The starting design is a 118-residue nanobody directed at GldH, a gliding motility lipoprotein from Flavobacteriaceae. It sits against a set of the target's strands and their neighboring loops, gripping mainly with CDR2 and CDR3. All structures and binding outcomes here are computed predictions, and none has been measured.

Target sequence: MNNSVWKLEEPVVFEVDIDDINSQQNLFLNVRTDSDYPYRNLYIISKMILPNGAVLKDTLEYEMADAFGNWLGDGLTDVKDNKLYYLEKYKFPRKGTYTFEFYQAMRKRGEIDGIQELKGVTDVGLRIEKIQD

Starting nanobody: QVQLQESGGGLVQAGGSLRLSCAGSGRTLSTYDIAWFRQAPGKEREFVSSIYTGSGKTVYRDSVKGRFTIARDNAANAVYLQMNSLKPEDTAVYYCAADRIFEDVEYWGQGTQVTVSS

The predicted pose of the binder on its target:
Amino acid sequence: MNNSVWKLEEPVVFEVDIDDINSQQNLFLNVRTDSDYPYRNLYIISKMILPNGAVLKDTLEYEMADAFGNWLGDGLTDVKDNKLYYLEKYKFPRKGTYTFEFYQAMRKRGEIDGIQELKGVTDVGLRIEKIQD
Amino acid sequence: QVQLQESGGGLVQAGGSLRLSCAGSGRTLSTYDIAWFRQAPGKEREFVSSIYTGSGKTVYRDSVKGRFTIARDNAANAVYLQMNSLKPEDTAVYYCAADRIFEDVEYWGQGTQVTVSS
């Protein structure tokens, strides 16, 4: 993230070549936050663009802090790492290049428009882990 | 709310070219994913090509890859489908559709007829 700001309509993008269509896999988002992140939750819209043009779109909600305001991510400083489930036991239906787009979908309470510049998210990563037998 | 209008269809001989236009009004298309679909009489509507606003990714149906090119023109508020090396099998009504990540509604144009004679 440039300057720890995640702009509305500017997704984080990953391209991944998939050769394994036989194994189930867990997909995670690794989200790093700092002390500028002011919300207890994080809403993300995901878009997976398959090699054939099919789209898998989801709205994802994550807790970033508990009910007492304690941050849930790992870290000894004000920077926290959050490993968040995106897809569980997913089996890729075809080989080829998949494009993932992740949009922040945060809204202020009572407002129609989304937050234009979400502060406090320093990094977003995609992790794909093969599920063993 | 956006309205879509297709244009550029017509009759062309096999091997010829056409450029379809999907023009937007009401809102700029720059924030919308745009896809072209086509439907021949008695057949199901099928995907042709798409362009995605976030990544800039373009996708093509295998049967048109290398012959068709999708491109966005934000200054004209339009998306084009350049169709080269046309075949009789490409004969159909072509529709553009728009989808925006933060809206629950897909928008569709009225369609433009493309007829490729042998």

Numbering is sequential along each chain, with no antibody scheme applied. In the binder's CDR1, D33 forms a salt bridge with target K47. In CDR2, Y52 lies on target I49 and V55, S55 meets target V13 and E101, and V59 rests on target N52 and G53. In CDR3, R100 pairs with target E9, while I101 and F102 share a patch around target I45 and Y103.

Every substitution is in the binder. Each mutant is built from and compared with the incumbent, the best design so far.

The first mutant combines S55Y and I101H, and the predicted effect on binding is unfavorable. No reliable pose emerges. Binder S55 hydrogen-bonds to target E101 through both side chain and backbone, an arrangement that tyrosine may be too large to keep. Histidine, meanwhile, brings polarity to a site that packs against target I45, K57 and Y103. Either could be responsible.

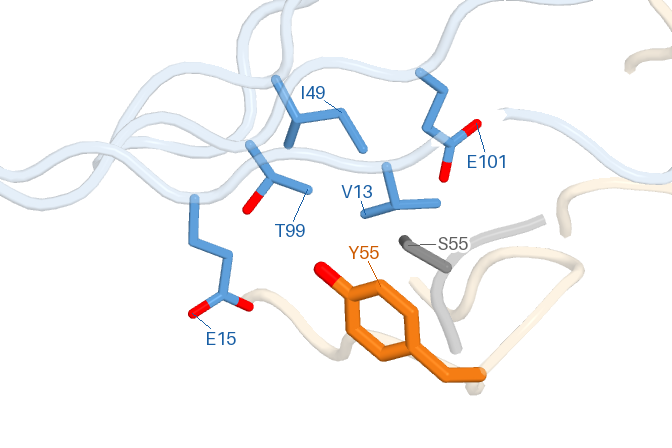
S55Y overlaid on the incumbent's pose near target V13 and E101, with the old side chain gray, the new one orange and target residues blue. These views use one predicted model apiece and draw its polar contacts as dashes; some don't hold up in repeat predictions, and the text doesn't count them.

The Y52L mutant is predicted to be less able to bind. Binder Y52 covers target I49 and V55 and hydrogen-bonds to the backbone of target G53. Leucine is still hydrophobic but has neither ring nor hydroxyl. With the mutant's placement uncertain, it is unclear which loss matters.

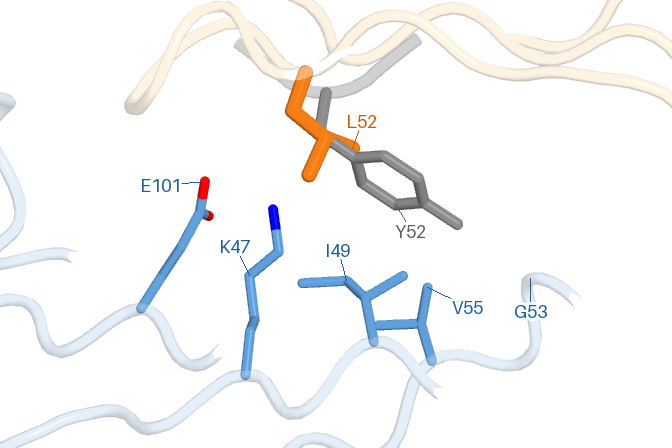
Y52L beside target I49, G53 and V55.

With D33N and Y52S, modelled binding worsens, again without a trustworthy pose. Asparagine lacks the charge that pairs binder D33 with target K47, and serine is probably too small to cover target I49 and V55. The two effects cannot be separated.

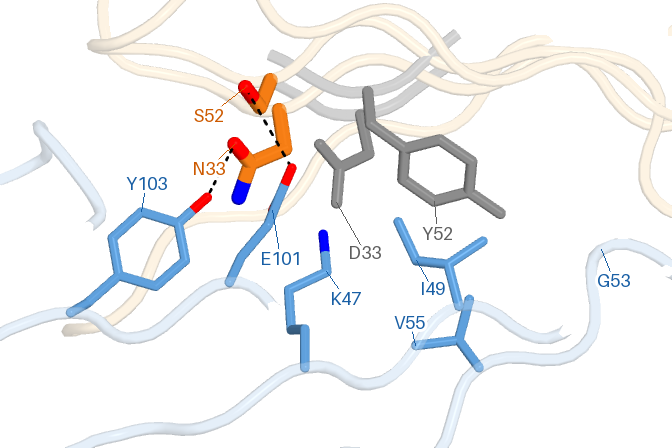
Y52S and D33N near target K47, I49 and V55.

S55I with F102Y is predicted to reduce affinity relative to the incumbent. Isoleucine removes the hydroxyl that meets target E101. Tyrosine adds one to a ring nestled among target L8, E9, I45, Y103 and A105. The complex is too uncertain to interpret, and neither substitution can be blamed individually.

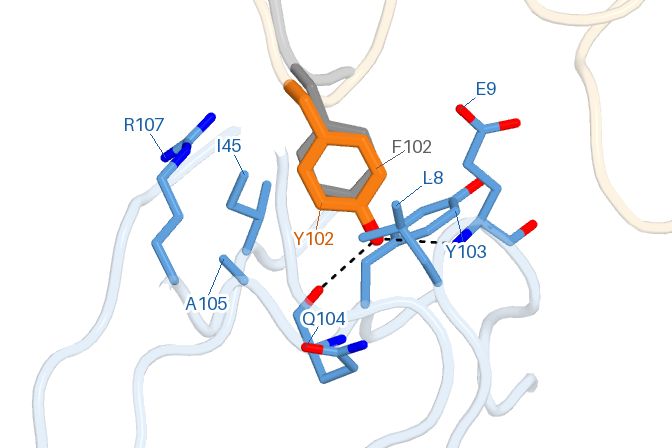
F102Y among target L8, E9, I45, Y103 and A105.

For G54E and K57I, the computed verdict is unfavorable, with no dependable pose. Binder G54 only grazes target P11, V13, E101 and Y103, and binder K57 only brushes target T97 and T99. Glutamate could bring crowding and a like charge near target E101, while isoleucine replaces a flexible, charged side chain with a branched, nonpolar one.

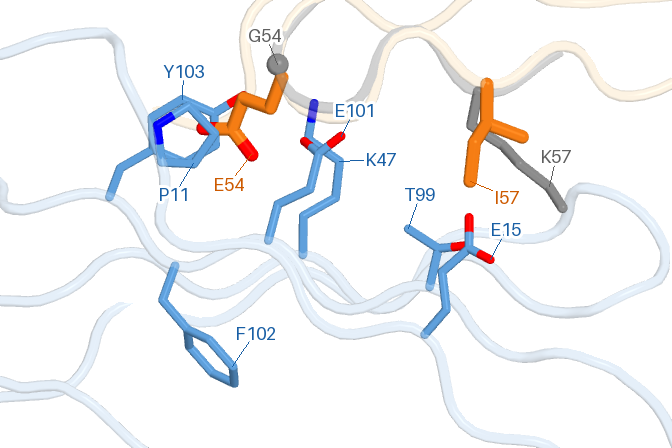
G54E and K57I overlaid on the incumbent's pose near target P11, T99, E101 and Y103.

Y52L together with S55R is expected to leave the binder less able to bind. Arginine could in principle pair with target E101, but no convincing complex appears. Since Y52L is unfavorable alone, this mutant says little about the arginine.

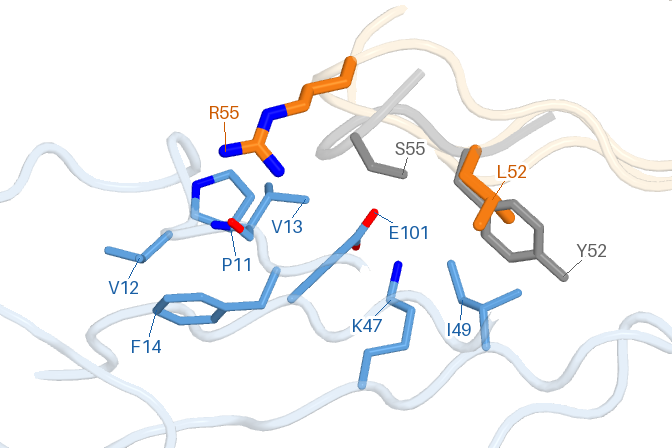
Y52L and S55R overlaid on the incumbent's pose near target V13, I49 and E101.

With T31G and S55R, predicted binding worsens and the pose is unresolved. Binder T31 has only a glancing contact with target E9, so glycine gives up little directly, though it may loosen CDR1. Arginine may also be too long for the serine's place against target V13 and E101.

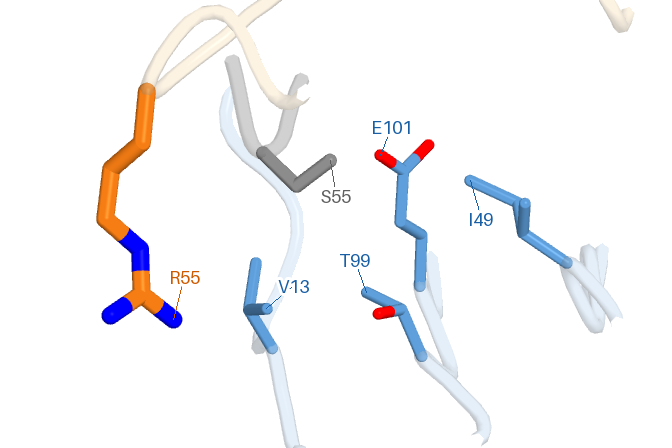
S55R overlaid on the incumbent's pose near target V13 and E101.

I101Q is predicted to lower affinity, and the mutant cannot be placed with confidence. The binder's isoleucine packs on target I45, K57 and Y103. Glutamine's amide is probably ill suited to this largely nonpolar contact, since even a lysine offers a hydrocarbon stem to pack against.

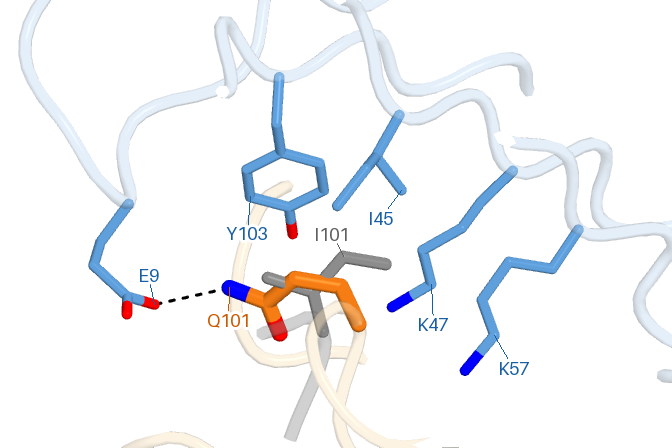
I101Q beside target I45, K57 and Y103.

G54M receives an unfavorable binding prediction, with no settled pose. Glycine's slight contact with the target might suggest room to fill. Yet methionine may not fit beside target P11 and Y103, or CDR2 may need a backbone shape that glycine adopts most easily.

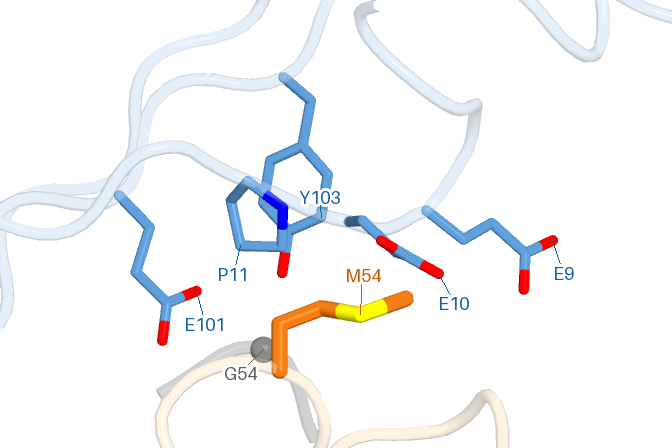
G54M overlaid on the incumbent's pose near target P11, E101 and Y103.

The I101G mutant is expected to bind less well, and its position is uncertain. Glycine removes the side chain that lies on target I45, K57 and Y103. Read alongside I101Q, this suggests that the site needs both bulk and hydrophobicity.

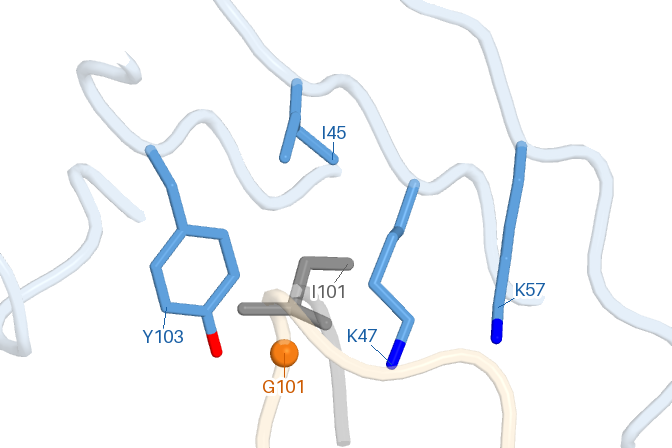
I101G near target I45, K57 and Y103.

With K57Y, computed binding worsens and no credible pose is found. Binder K57 scarcely reaches target T97 and T99, so lost contacts do not explain the result. Its positive charge or flexibility may matter.

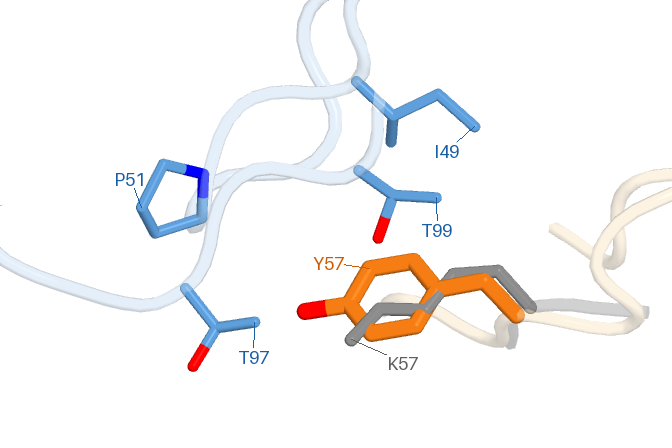
K57Y near target I49, T97 and T99.

S55K is predicted to reduce affinity, again leaving the pose in doubt. Here binder position 55 changes alone, and offering target E101 an opposite charge is not enough. Serine's small size and short-range hydrogen bonds seem to be what fits, consistent with the tyrosine, isoleucine and arginine mutants.

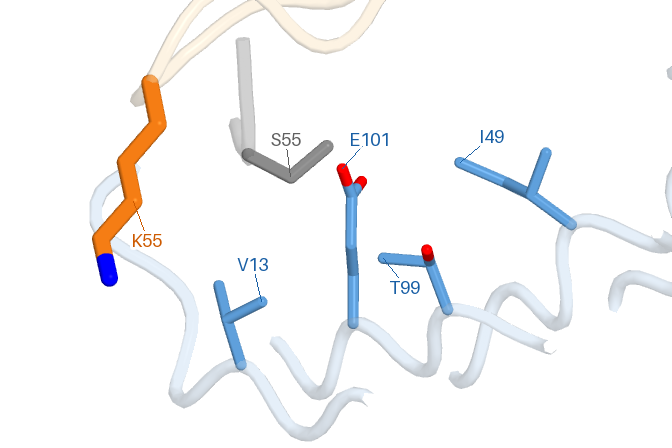
S55K overlaid on the incumbent's pose near target V13 and E101.

For Y52F, the computed call on binding is favorable. The hydrogen bond to target G53 disappears, but the ring stays on target I49 and V55 and now packs on target K47 too. Elsewhere, binder I101 gains a backbone hydrogen bond to target K57. Given the leucine result, the aromatic ring appears to be the valuable part of this residue. Y52F becomes the incumbent.

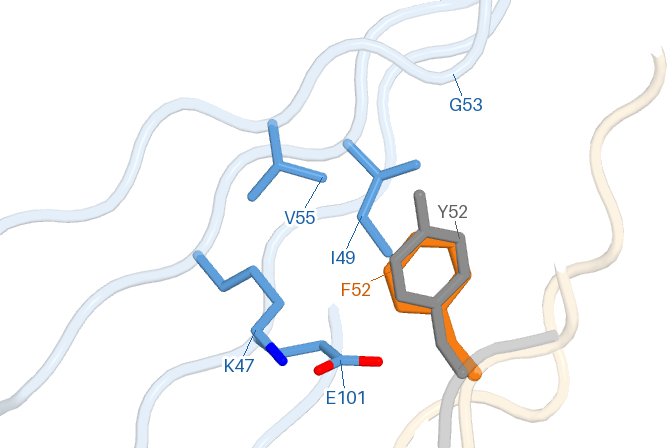
Y52F against target K47, I49 and V55.

Adding R100Y is predicted to leave the binder better able to bind. Arginine's salt bridge with target E9 gives way to a hydrogen bond and packing against the same residue, while binder F102 loses its own contact with that glutamate. Covering E9 while keeping a polar bond may be worth more than an exposed charge pair. R100Y is carried forward.

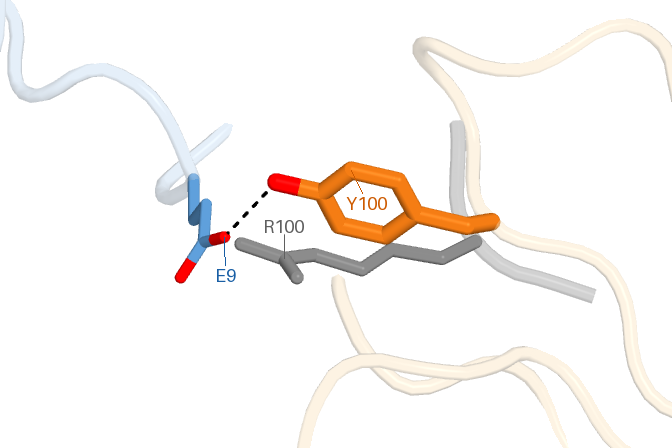
R100Y beside target E9.

With K57R and I101L, modelled binding worsens sharply. Binder K57 by now packs on target T99, whereas arginine packs on target I49 and hydrogen-bonds to target T99 and the backbones of L50 and T97. Leucine keeps target I45, Y103 and the backbone bond to target K57, but its packing shifts from that lysine to target K47.

Binder F52 also loses target K47, and binder F102 loses target Y103, although a like-charge approach between binder D33 and target E101 is relieved. The new hydrogen bonds apparently cannot make up for disturbed central packing. Which substitution causes this is unknown, and neither is kept.

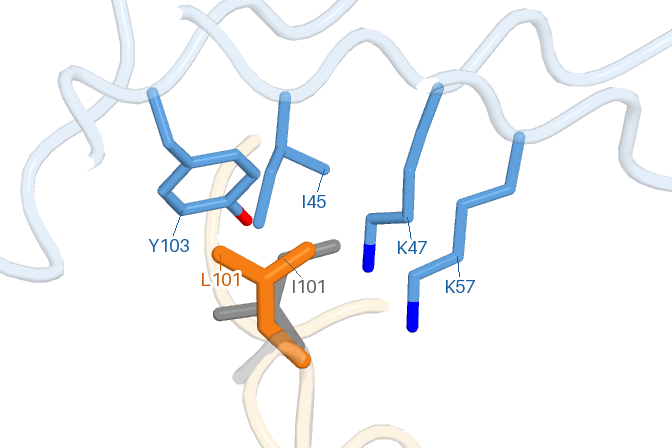
I101L among target I45, K47, K57 and Y103.

D99E with F102Y is predicted to enhance affinity over the incumbent. Binder D99 hardly reaches target K47, but the longer glutamate forms salt bridges with target K47 and K57. Binder Y102 retains the packing on target L8, I45, Y103 and A105, regains target E9, and hydrogen-bonds to the backbones of target E9 and Q104. Binder E103 also gains a backbone hydrogen bond to target K57.

Both substitutions plausibly contribute, and both are kept. F102Y also appears in the earlier, unfavorable S55I mutant, a reminder that a pair's result need not apply to each member.

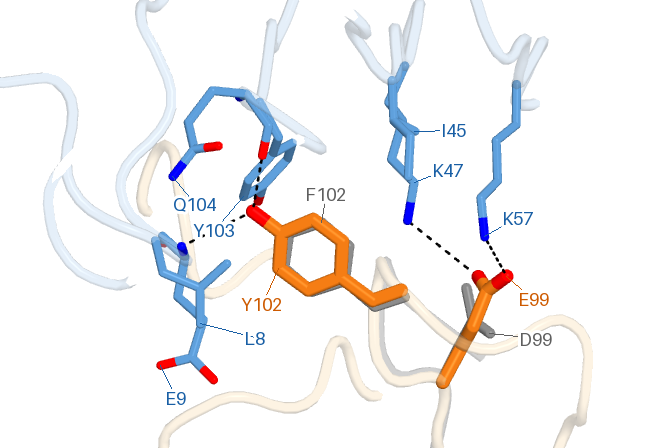
F102Y and D99E near target E9, K47, K57 and Q104.

For T31K and T53V, the predicted effect on binding is favorable. Binder T31 now packs on target E9, and lysine keeps that contact while adding a salt bridge. Binder position 53 has no consistent target contact as either threonine or valine. The new charge pair is the more visible explanation, but an indirect effect of valine cannot be excluded. Both join the incumbent.

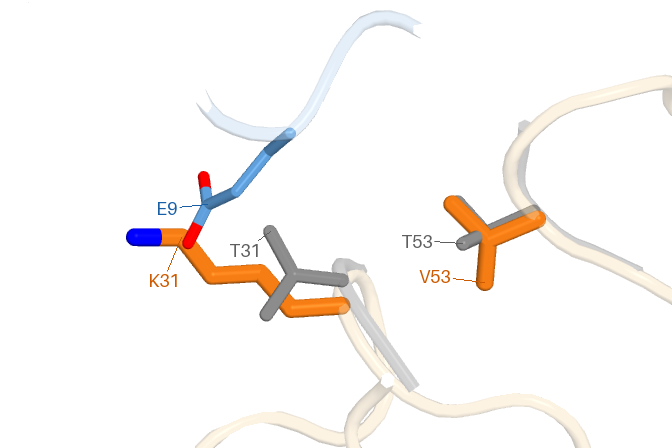
T31K and T53V with target E9.

The best design overall carries T31K, Y52F, T53V, D99E, R100Y and F102Y. It has a confidently modelled interface and is predicted to bind far better than the starting nanobody.

Final sequence: QVQLQESGGGLVQAGGSLRLSCAGSGRTLSKYDIAWFRQAPGKEREFVSSIFVGSGKTVYRDSVKGRFTIARDNAANAVYLQMNSLKPEDTAVYYCAAEYIYEDVEYWGQGTQVTVSS

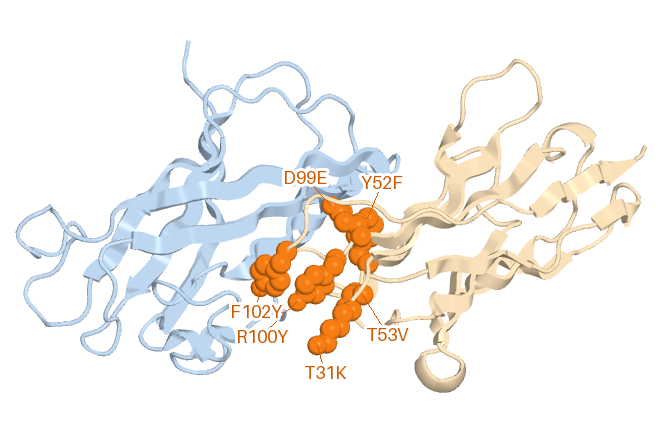
The whole final complex, with the target pale blue, the binder pale orange and side chains that differ from the start as orange spheres.

Against this target, the predictions favor nonpolar packing bordered by polar groups of the right reach. An aromatic ring at binder position 52, preferably phenylalanine, covers target K47, I49 and V55. Binder I101 and Y102 occupy the patch around target I45 and Y103, with the tyrosine hydroxyl suited to the nearby backbone. Acidic binder residues D33 and E99 meet target K47, and E99 also reaches target K57. Target E9 is well served by binder K31 and Y100, and target E101 by the small binder S55.

The predictions argue against shrinking the binder's ring at 52, placing polar residues or glycine at 101, and enlarging G54 or S55. They also favor retaining binder K57, although the reason is unclear.